# Designing a minibinder against a Leptonema illini DNA polymerase beta domain

The target was the DNA polymerase beta domain protein region from Leptonema illini.

Target sequence: MTNVIFHPPRHPADMAYREGIVKQLQLLLKDRVDQAYIFGSFTTEGFHGDSDLDLILICRTEEPFVERGRSFFDLFDLGIAIDLLVYTPEEWEQIKREKPVGFWKSAVATLRQIL

Starting binder sequence: MRRSYIGRLLRIVAKNLEGFAGNPEKILTLLKELVKAVEKSDEPISEEEFRKYYEEMKKVIEEAKKETDDPDSKDILSRAETELEKLLEIYRER

Folding the sequences together gives this model.
């Protein structure tokens, strides 16, 4: 078989896959959070099949920071590794008010609100 | 899960300490929460993950102490160091 060599555009399946994950997140998180954001490689051209989904959720909670992810354990069934961070609105306001450093400097650069 | 639950907590707390480096009270609170969560778990702690995130957290506290002249902030950060030592002791007994 004769091959024709060309430079294809970005893989549409990767874009459709990521948009499918975002839609599933929006459905699962509806009415459970005040806001939700994704960031990191999932939002960039650096995304690969083994990449984590970095997810930030903003909601009012009385739980200690380290325990908050338990309420969102159903998200881990989406078939992608999730790094989940849950903040109260007050904590989120503090983060936004301060100059980002370290981890947050990178996160702000790619932040995308999905709820 | 790609990582153990305790490994995820170590990672998340270490990253958040970087983001709250200007807030000694939040640093102390996060470390107290981490120690409490690790104490409740019987899960083994990976040596590689522990050493990595322990060192990251230690560096954040040390840098935060250098950045403040405030005695109350230094005291809070010294208490945060005590919490980190508790974490090390728990790890060594696992």
């Amino acid at each position: 078989m004769t091959n024709v060599i060309f430079h294809p555009p970005r893989h549409p399946a990767d874009m459709a896959y990521r948009e499918g994950i975002v839609k599933q997140l929006q459905l699962l998180l509806k009415d459970r959070v005040d806001q939700a954001y994704i960031f990191g490689s999932f939002t960039t051209e650096g995304f690969h099949g083994d990449s984590d989904l970095d997810l930030i959720l903003i909601c009012r909670t009385e739980e200690p920071f380290v325990e908050r992810g338990r309420s969102f354990f159903d998200l881990f069934d989406l078939g992608i590794a999730i790094d989940l961070l849950v903040y109260t609105p007050e904590e989120w306001e503090q983060i936004k008010r301060e100059k980002p450093v370290g981890f947050w400097k990178s996160a702000v650069a790619t932040l995308r609100q999905i709820l | 899960m790609r990582r153990s639950y305790i490994g995820r907590l170590l990672r998340i707390v270490a990253k958040n300490l970087e983001g709250f480096a200007g807030n000694p009270e939040k640093i102390l609170t996060l470390l107290k929460e981490l120690v409490k969560a690790v104490e409740k778990s019987d899960e083994p702690i990976s040596e590689e993950e522990f050493r990595k995130y322990y060192e990251e957290m230690k560096k954040v506290i040390e840098e935060a102490k250098k950045e403040t002249d405030d005695p109350d902030s230094k005291d809070i950060l010294s208490r945060a160091e005590t919490e980190l030592e508790k974490l090390l002791e728990i790890y060594r007994e696992r």

Nothing was measured in a lab: every structure and outcome below was a computational prediction.

## Trial 1: K15W, G19H and K26L

With K15W and G19H in helix 1 and K26L in helix 2, the binder scored about level with its parent, the starting design. W15 kept the lysine's contact with target F103 and also reached D83 and L85, while H19 settled against target I95 and W104. However, L26 gave up a salt bridge to target E91, and binder Y5 lost its hydrogen bond to target R70. Gains and losses may have cancelled, and the parent stayed.

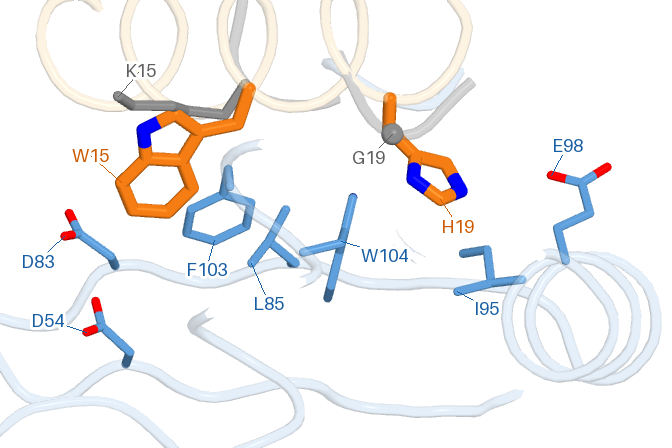
K15W and G19H near target L85, I95, F103 and W104, with old side chains gray, new ones orange and target residues blue. Only one of the repeated predictions is pictured each time, with dashes for its possible hydrogen bonds; the text counts only contacts that most of the models share.

## Trial 2: Y5R and E18Q

Two helix 1 swaps, Y5R and E18Q, left predicted affinity essentially unchanged and were not kept. Y5 had hydrogen-bonded to target R70 and the V66 backbone; R5 instead formed a salt bridge with target E67, perhaps an even trade. Q18 preserved the glutamate's hydrogen bond to the target F103 backbone and also rested against that residue.

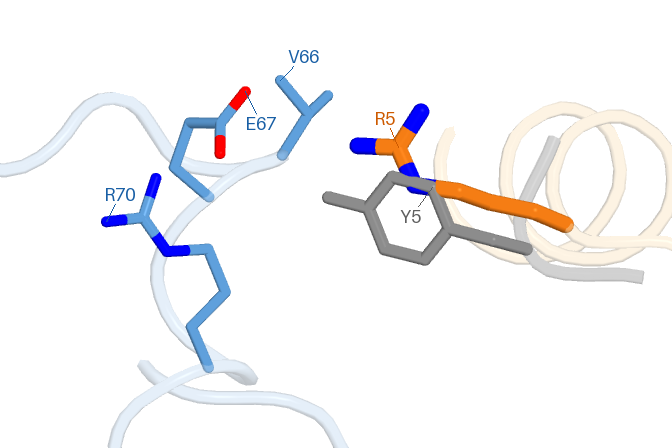
Y5R with target V66, E67 and R70.

## Trial 3: N16H, G19M and E33Q

N16H and G19M in helix 1, with E33Q in helix 2, were predicted to strengthen binding, and this design became the parent. H16 retained the hydrogen bond to target Y87 and contact with F65, while extending to L85 and F103. M19 laid a side chain against target F103, where glycine had offered none. Q33 still bonded to the target F65 backbone. Better coverage of hydrophobic surface plausibly helped, though no swap was tested alone.

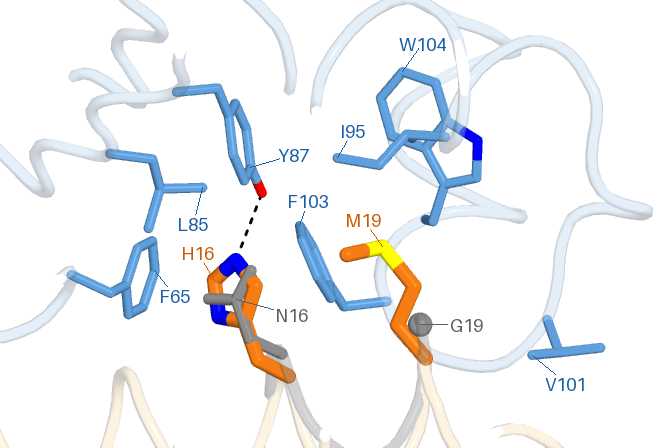
N16H and G19M with target F65, L85, Y87 and F103.

## Trial 4: I12E, Q33F and A37Y

Predicted affinity was far lower with I12E in helix 1 and Q33F and A37Y in helix 2, so the parent stayed. The binder could not be placed reliably, leaving only the old contacts as clues. I12 had sat against target F65 and L85, where burying a carboxylate would probably be costly. F33 could not supply glutamine's side-chain hydrogen bond, and Y37 added bulk near target V66 and E67.

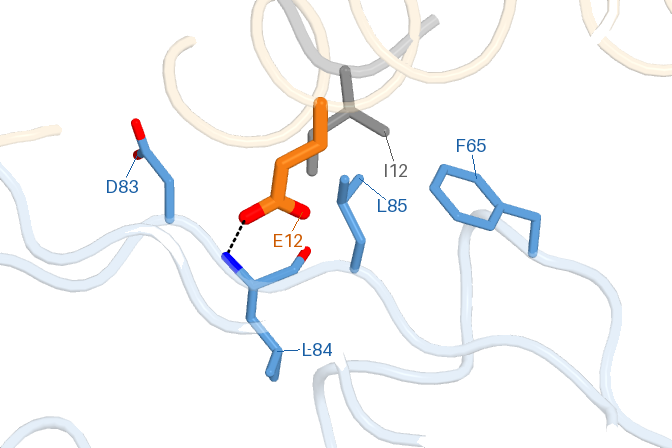
I12E with target F65, D83, L84 and L85.

## Trial 5: R11Y and K26Y

The design carrying R11Y in helix 1 and K26Y in helix 2 scored below the parent and was dropped. Y11 still touched target D83 but lacked the charge for arginine's salt bridge. Y26 gained a hydrogen bond to target E91, while binder H16 lost contact with target L85 and F103. These losses may have outweighed the gains, even though binder R3 now paired with D83.

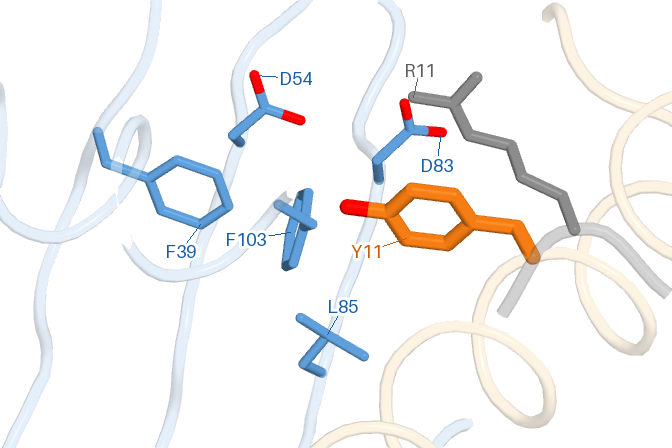
R11Y with target D54, D83, L85 and F103.

## Trial 6: Q33A, L34Y and A37D

Three helix 2 swaps, Q33A, L34Y and A37D, made the modelled interface deteriorate sharply, and none was kept. No dependable bound arrangement emerged. Alanine removed the side chain that had met target P64 and V66 and bonded to the F65 backbone. Binder positions 34 and 37 had only skirted the target, but Y34 might have disturbed helix packing, and D37 might have repelled target E67.

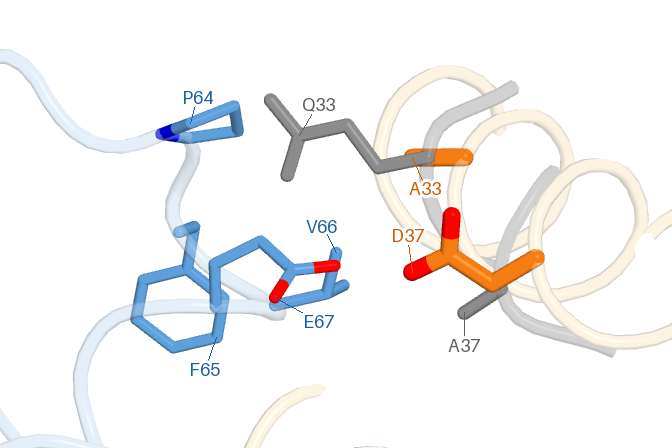
Q33A and A37D with target P64, F65, V66 and E67.

## Trial 7: Y5M, K15E and L34W

Y5M and K15E in helix 1, with L34W in helix 2, were predicted to weaken binding greatly and were discarded. The complex was too uncertain to read. M5 lacked the hydroxyl suited to the parent's hydrogen bond with target R70, and E15 put a negative charge near target D54 and D83. Either swap, or the bulky W34, could have been responsible.

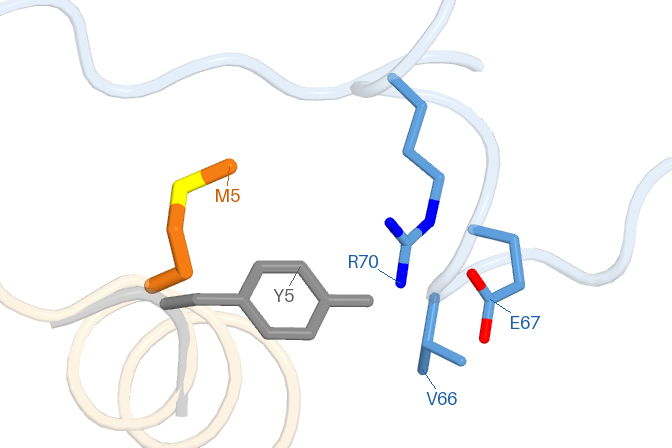
Y5M with target V66, E67 and R70, the variant overlaid on the parent's pose.

## Trial 8: M19Q and L34R

Pairing M19Q in helix 1 with L34R in helix 2 gave much lower predicted affinity, and the parent stood. No trustworthy placement was found. Both swaps made a hydrophobic side chain polar: M19 had lain against target F103, and L34 had grazed target V66. Poorer nonpolar packing, at the interface or within the binder, was a reasonable guess.

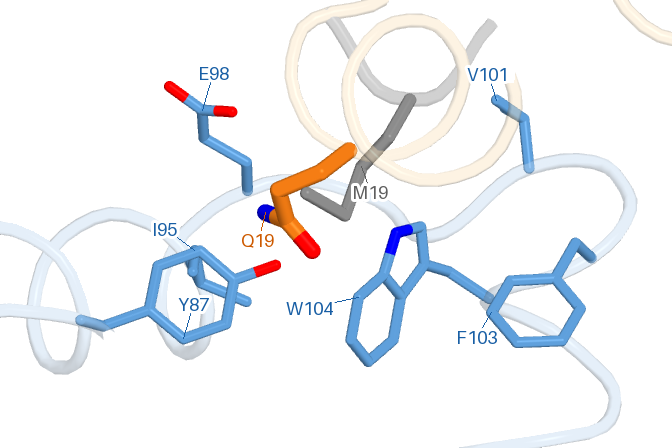
M19Q with target Y87, I95, F103 and W104.

## Trial 9: K26M and L30A

With K26M and L30A, both in helix 2, the design scored far above the parent and replaced it. M26 lay against target E91, whereas the lysine had only brushed Q94. A30 gave up leucine's contact with target F65. Helix 1 contacts also shifted: binder E18 bonded to the target F103 backbone and M19 reached target L85, while H16 let go of both. A smaller residue 30 may have let the helices seat better, although its effect was not separated from that of M26.

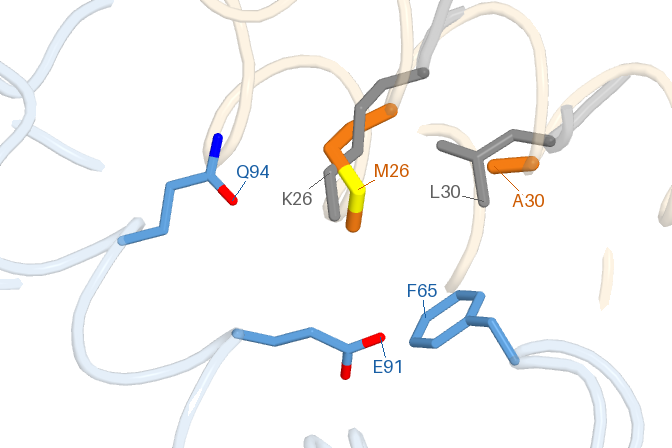
K26M and L30A with target F65, E91 and Q94.

## Trial 10: L9E, V13I and K15H

The modelled interface deteriorated severely after the helix 1 swaps L9E, V13I and K15H, which were rejected. The new contacts could not be established. In the parent, L9 had touched target V66, V13 had touched target F65, and K15 had formed salt bridges with target D54 and D83. Charge on a hydrophobic patch, crowding at F65 and a mostly neutral histidine facing two acids were all possible causes.

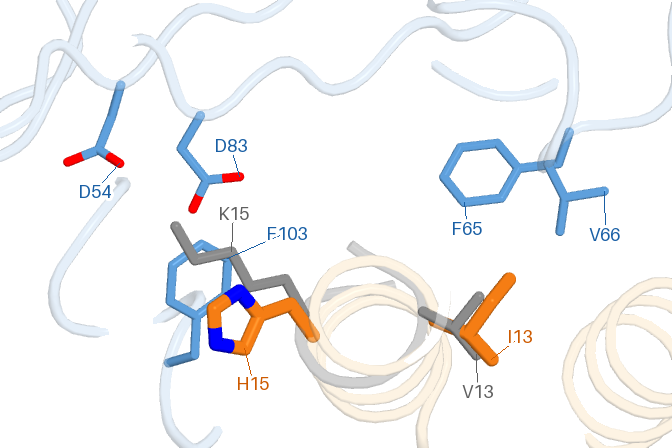
K15H and V13I with target D54, F65, D83 and F103.

## Trial 11: E18D, F20V and G22P

E18D and F20V in helix 1, plus G22P in the following loop, made little difference to predicted affinity, so the parent remained. The shorter D18 lost the bond to the target F103 backbone. F20 had spanned target Y87, E91, Q94 and I95, but V20 reached only I95, and P22 merely skimmed target P100. New contacts from binder N23 to target E98 and from binder M26 to target I95 may have compensated.

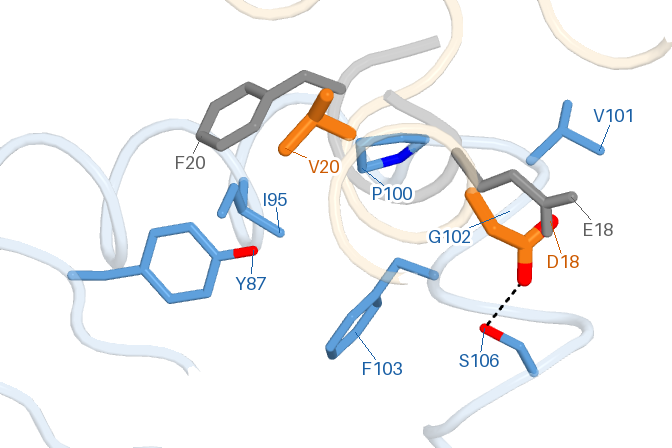
F20V and E18D with target Y87, I95, F103 and S106.

## Trial 12: I12M, M19D and Q33L

The variant with I12M and M19D in helix 1 and Q33L in helix 2 scored far below the parent and was set aside. Its position on the target was unresolved. M19 had nestled among target L85, Y87, I95, F103 and W104, surroundings likely to disfavor a short, charged aspartate. Yet L33 also removed a hydrogen-bonding group, and M12 changed the shape facing target F65 and L85, so no single swap could be blamed.

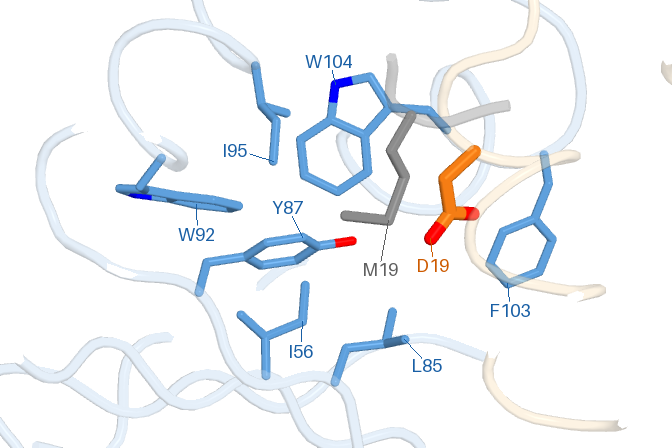
M19D with target L85, Y87, I95, F103 and W104.

## Trial 13: K15R and A30L

Predicted affinity fell steeply with K15R in helix 1 and A30L in helix 2, and neither was retained. Although still positive, R15 lost the salt bridges to target D54 and D83, keeping only the F103 contact. L30 regained target F65, while binder E18 lost its hold on target F103. This mirrored trial 9 and supported a preference for a small residue 30, though the missing salt bridges could also have mattered.

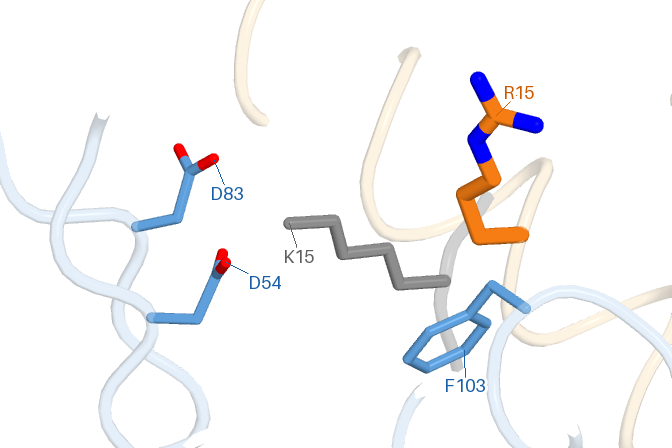
K15R with target D54, D83 and F103.

## Trial 14: R3H and L34Q

R3H in the opening loop and L34Q in helix 2 were predicted to weaken binding, leaving the parent in place. H3 lost arginine's marginal contacts with target D52 and A81, while Q34 grazed target V66 much as leucine had. The contacts explained little. Every design replacing L34 had fallen below its parent, suggesting a structural role, but each had carried other swaps.

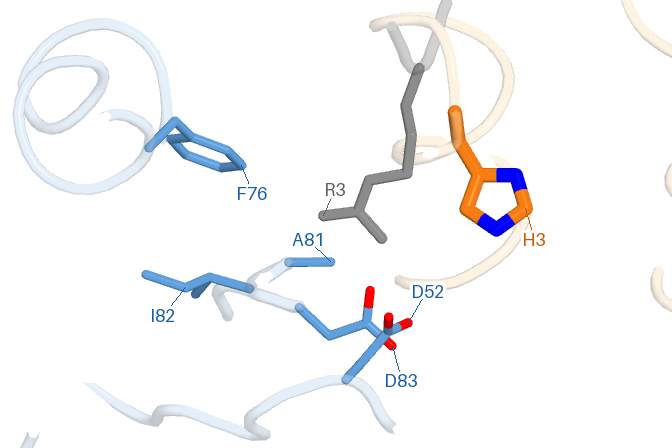
R3H with target D52, F76, A81 and D83.

## Trial 15: M1S, E18Q and E48K

With M1S at the N-terminus, E18Q in helix 1 and E48K in helix 3, the modelled interface improved, giving a new parent. The contacts did not show why: Q18 engaged target F103 just as glutamate had, and binder residues 1 and 48 had no lasting contact with the target. A more positive binder might have suited the site's acidic residues, although E18Q with Y5R had brought no gain in trial 2.

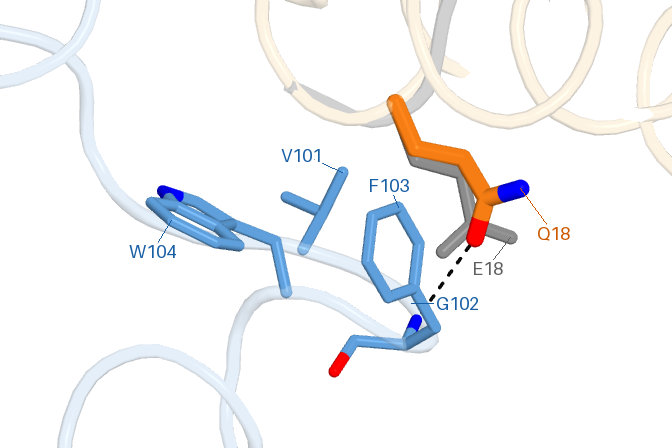
E18Q with target V101, G102, F103 and W104.

## Trial 16: A21Q and V60A

A21Q in the loop after helix 1 and V60A in helix 3 lowered predicted affinity and were not adopted. Q21 made fuller contact with target V101 than alanine had, and binder Y5 gained a hydrogen bond to target R70, so the contacts did not account for the decline. Binder residue 60 lay outside the interface, and shrinking it may have loosened the fold.

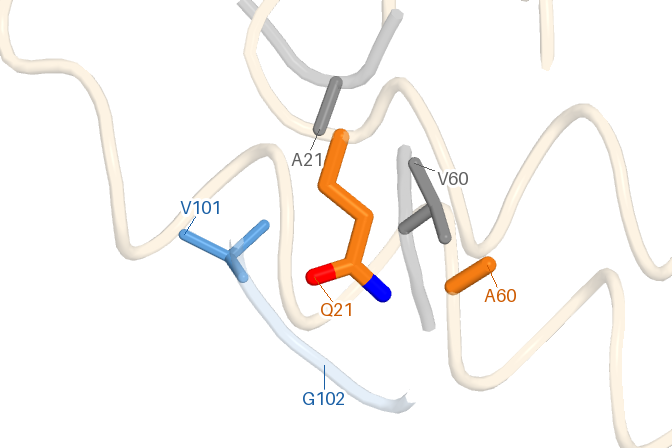
A21Q and V60A, shown with target V101 and G102.

## Trial 17: I12V, N23E and I45V

Combining I12V in helix 1 with the loop swaps N23E and I45V gave a design that scored below the parent and was dropped. V12 still met target F65 and L85, but with less hydrophobic bulk, and binder M19 lost contact with L85. E23 kept the hydrogen bond to target Q94 but brought a like charge close to E98. Thinner packing or repulsion could have contributed; binder residue 45 stayed off the interface.

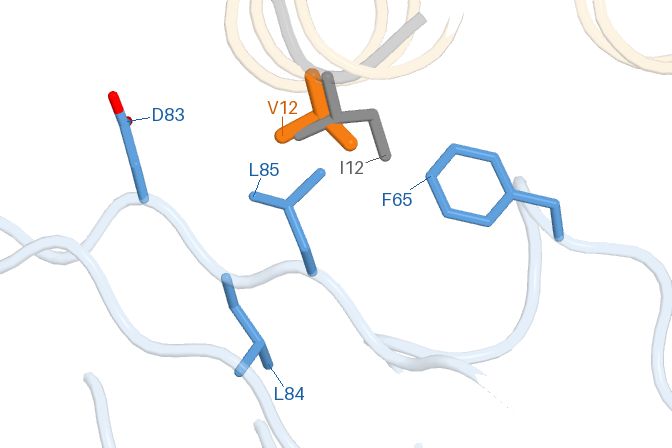
I12V with target F65, D83, L84 and L85.

## The final design: M1S, N16H, E18Q, G19M, K26M, L30A, E33Q and E48K

The best design came from trial 15 and also carried the swaps of trials 3 and 9. It scored far above the starting design, and its interface was predicted with confidence.

Final binder sequence: SRRSYIGRLLRIVAKHLQMFAGNPEMILTALKQLVKAVEKSDEPISEKEFRKYYEEMKKVIEEAKKETDDPDSKDILSRAETELEKLLEIYRER

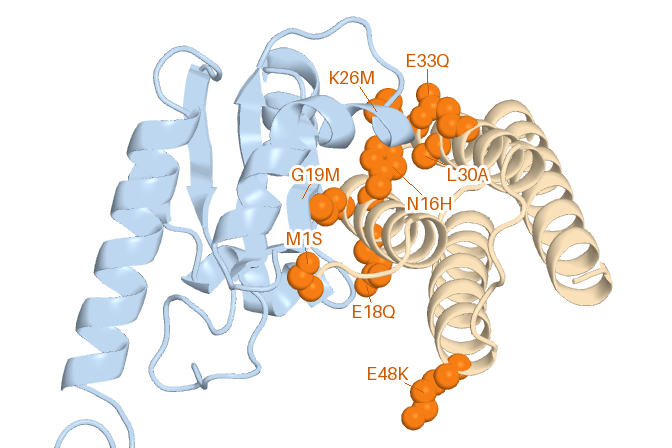
The whole final complex, with the target pale blue, the binder pale orange and side chains that differ from the start as orange spheres.

## What this target wants from a binder

The predictions favored a largely hydrophobic helix 1 face: binder L9, I12 and V13 against the patch of target F65, V66 and L85, and a long nonpolar M19 among target L85, Y87, I95, F103 and W104. Binder F20 extended this face, though valine was tolerated in one combination.

Around that core, they favored positive R11 and K15 facing the target's D83 and D54, and hydrogen bonds from H16 to target Y87, Q18 to the target F103 backbone, and Q33 to the target F65 and V66 backbones. On helix 2, they strongly favored a nonpolar M26 together with a small A30.

They disfavored designs with acids at binder positions 9, 12, 15, 19, 23 or 37, replacements of L34, or nonpolar residues at 33. Because swaps always came in groups, each single-position preference remained an inference.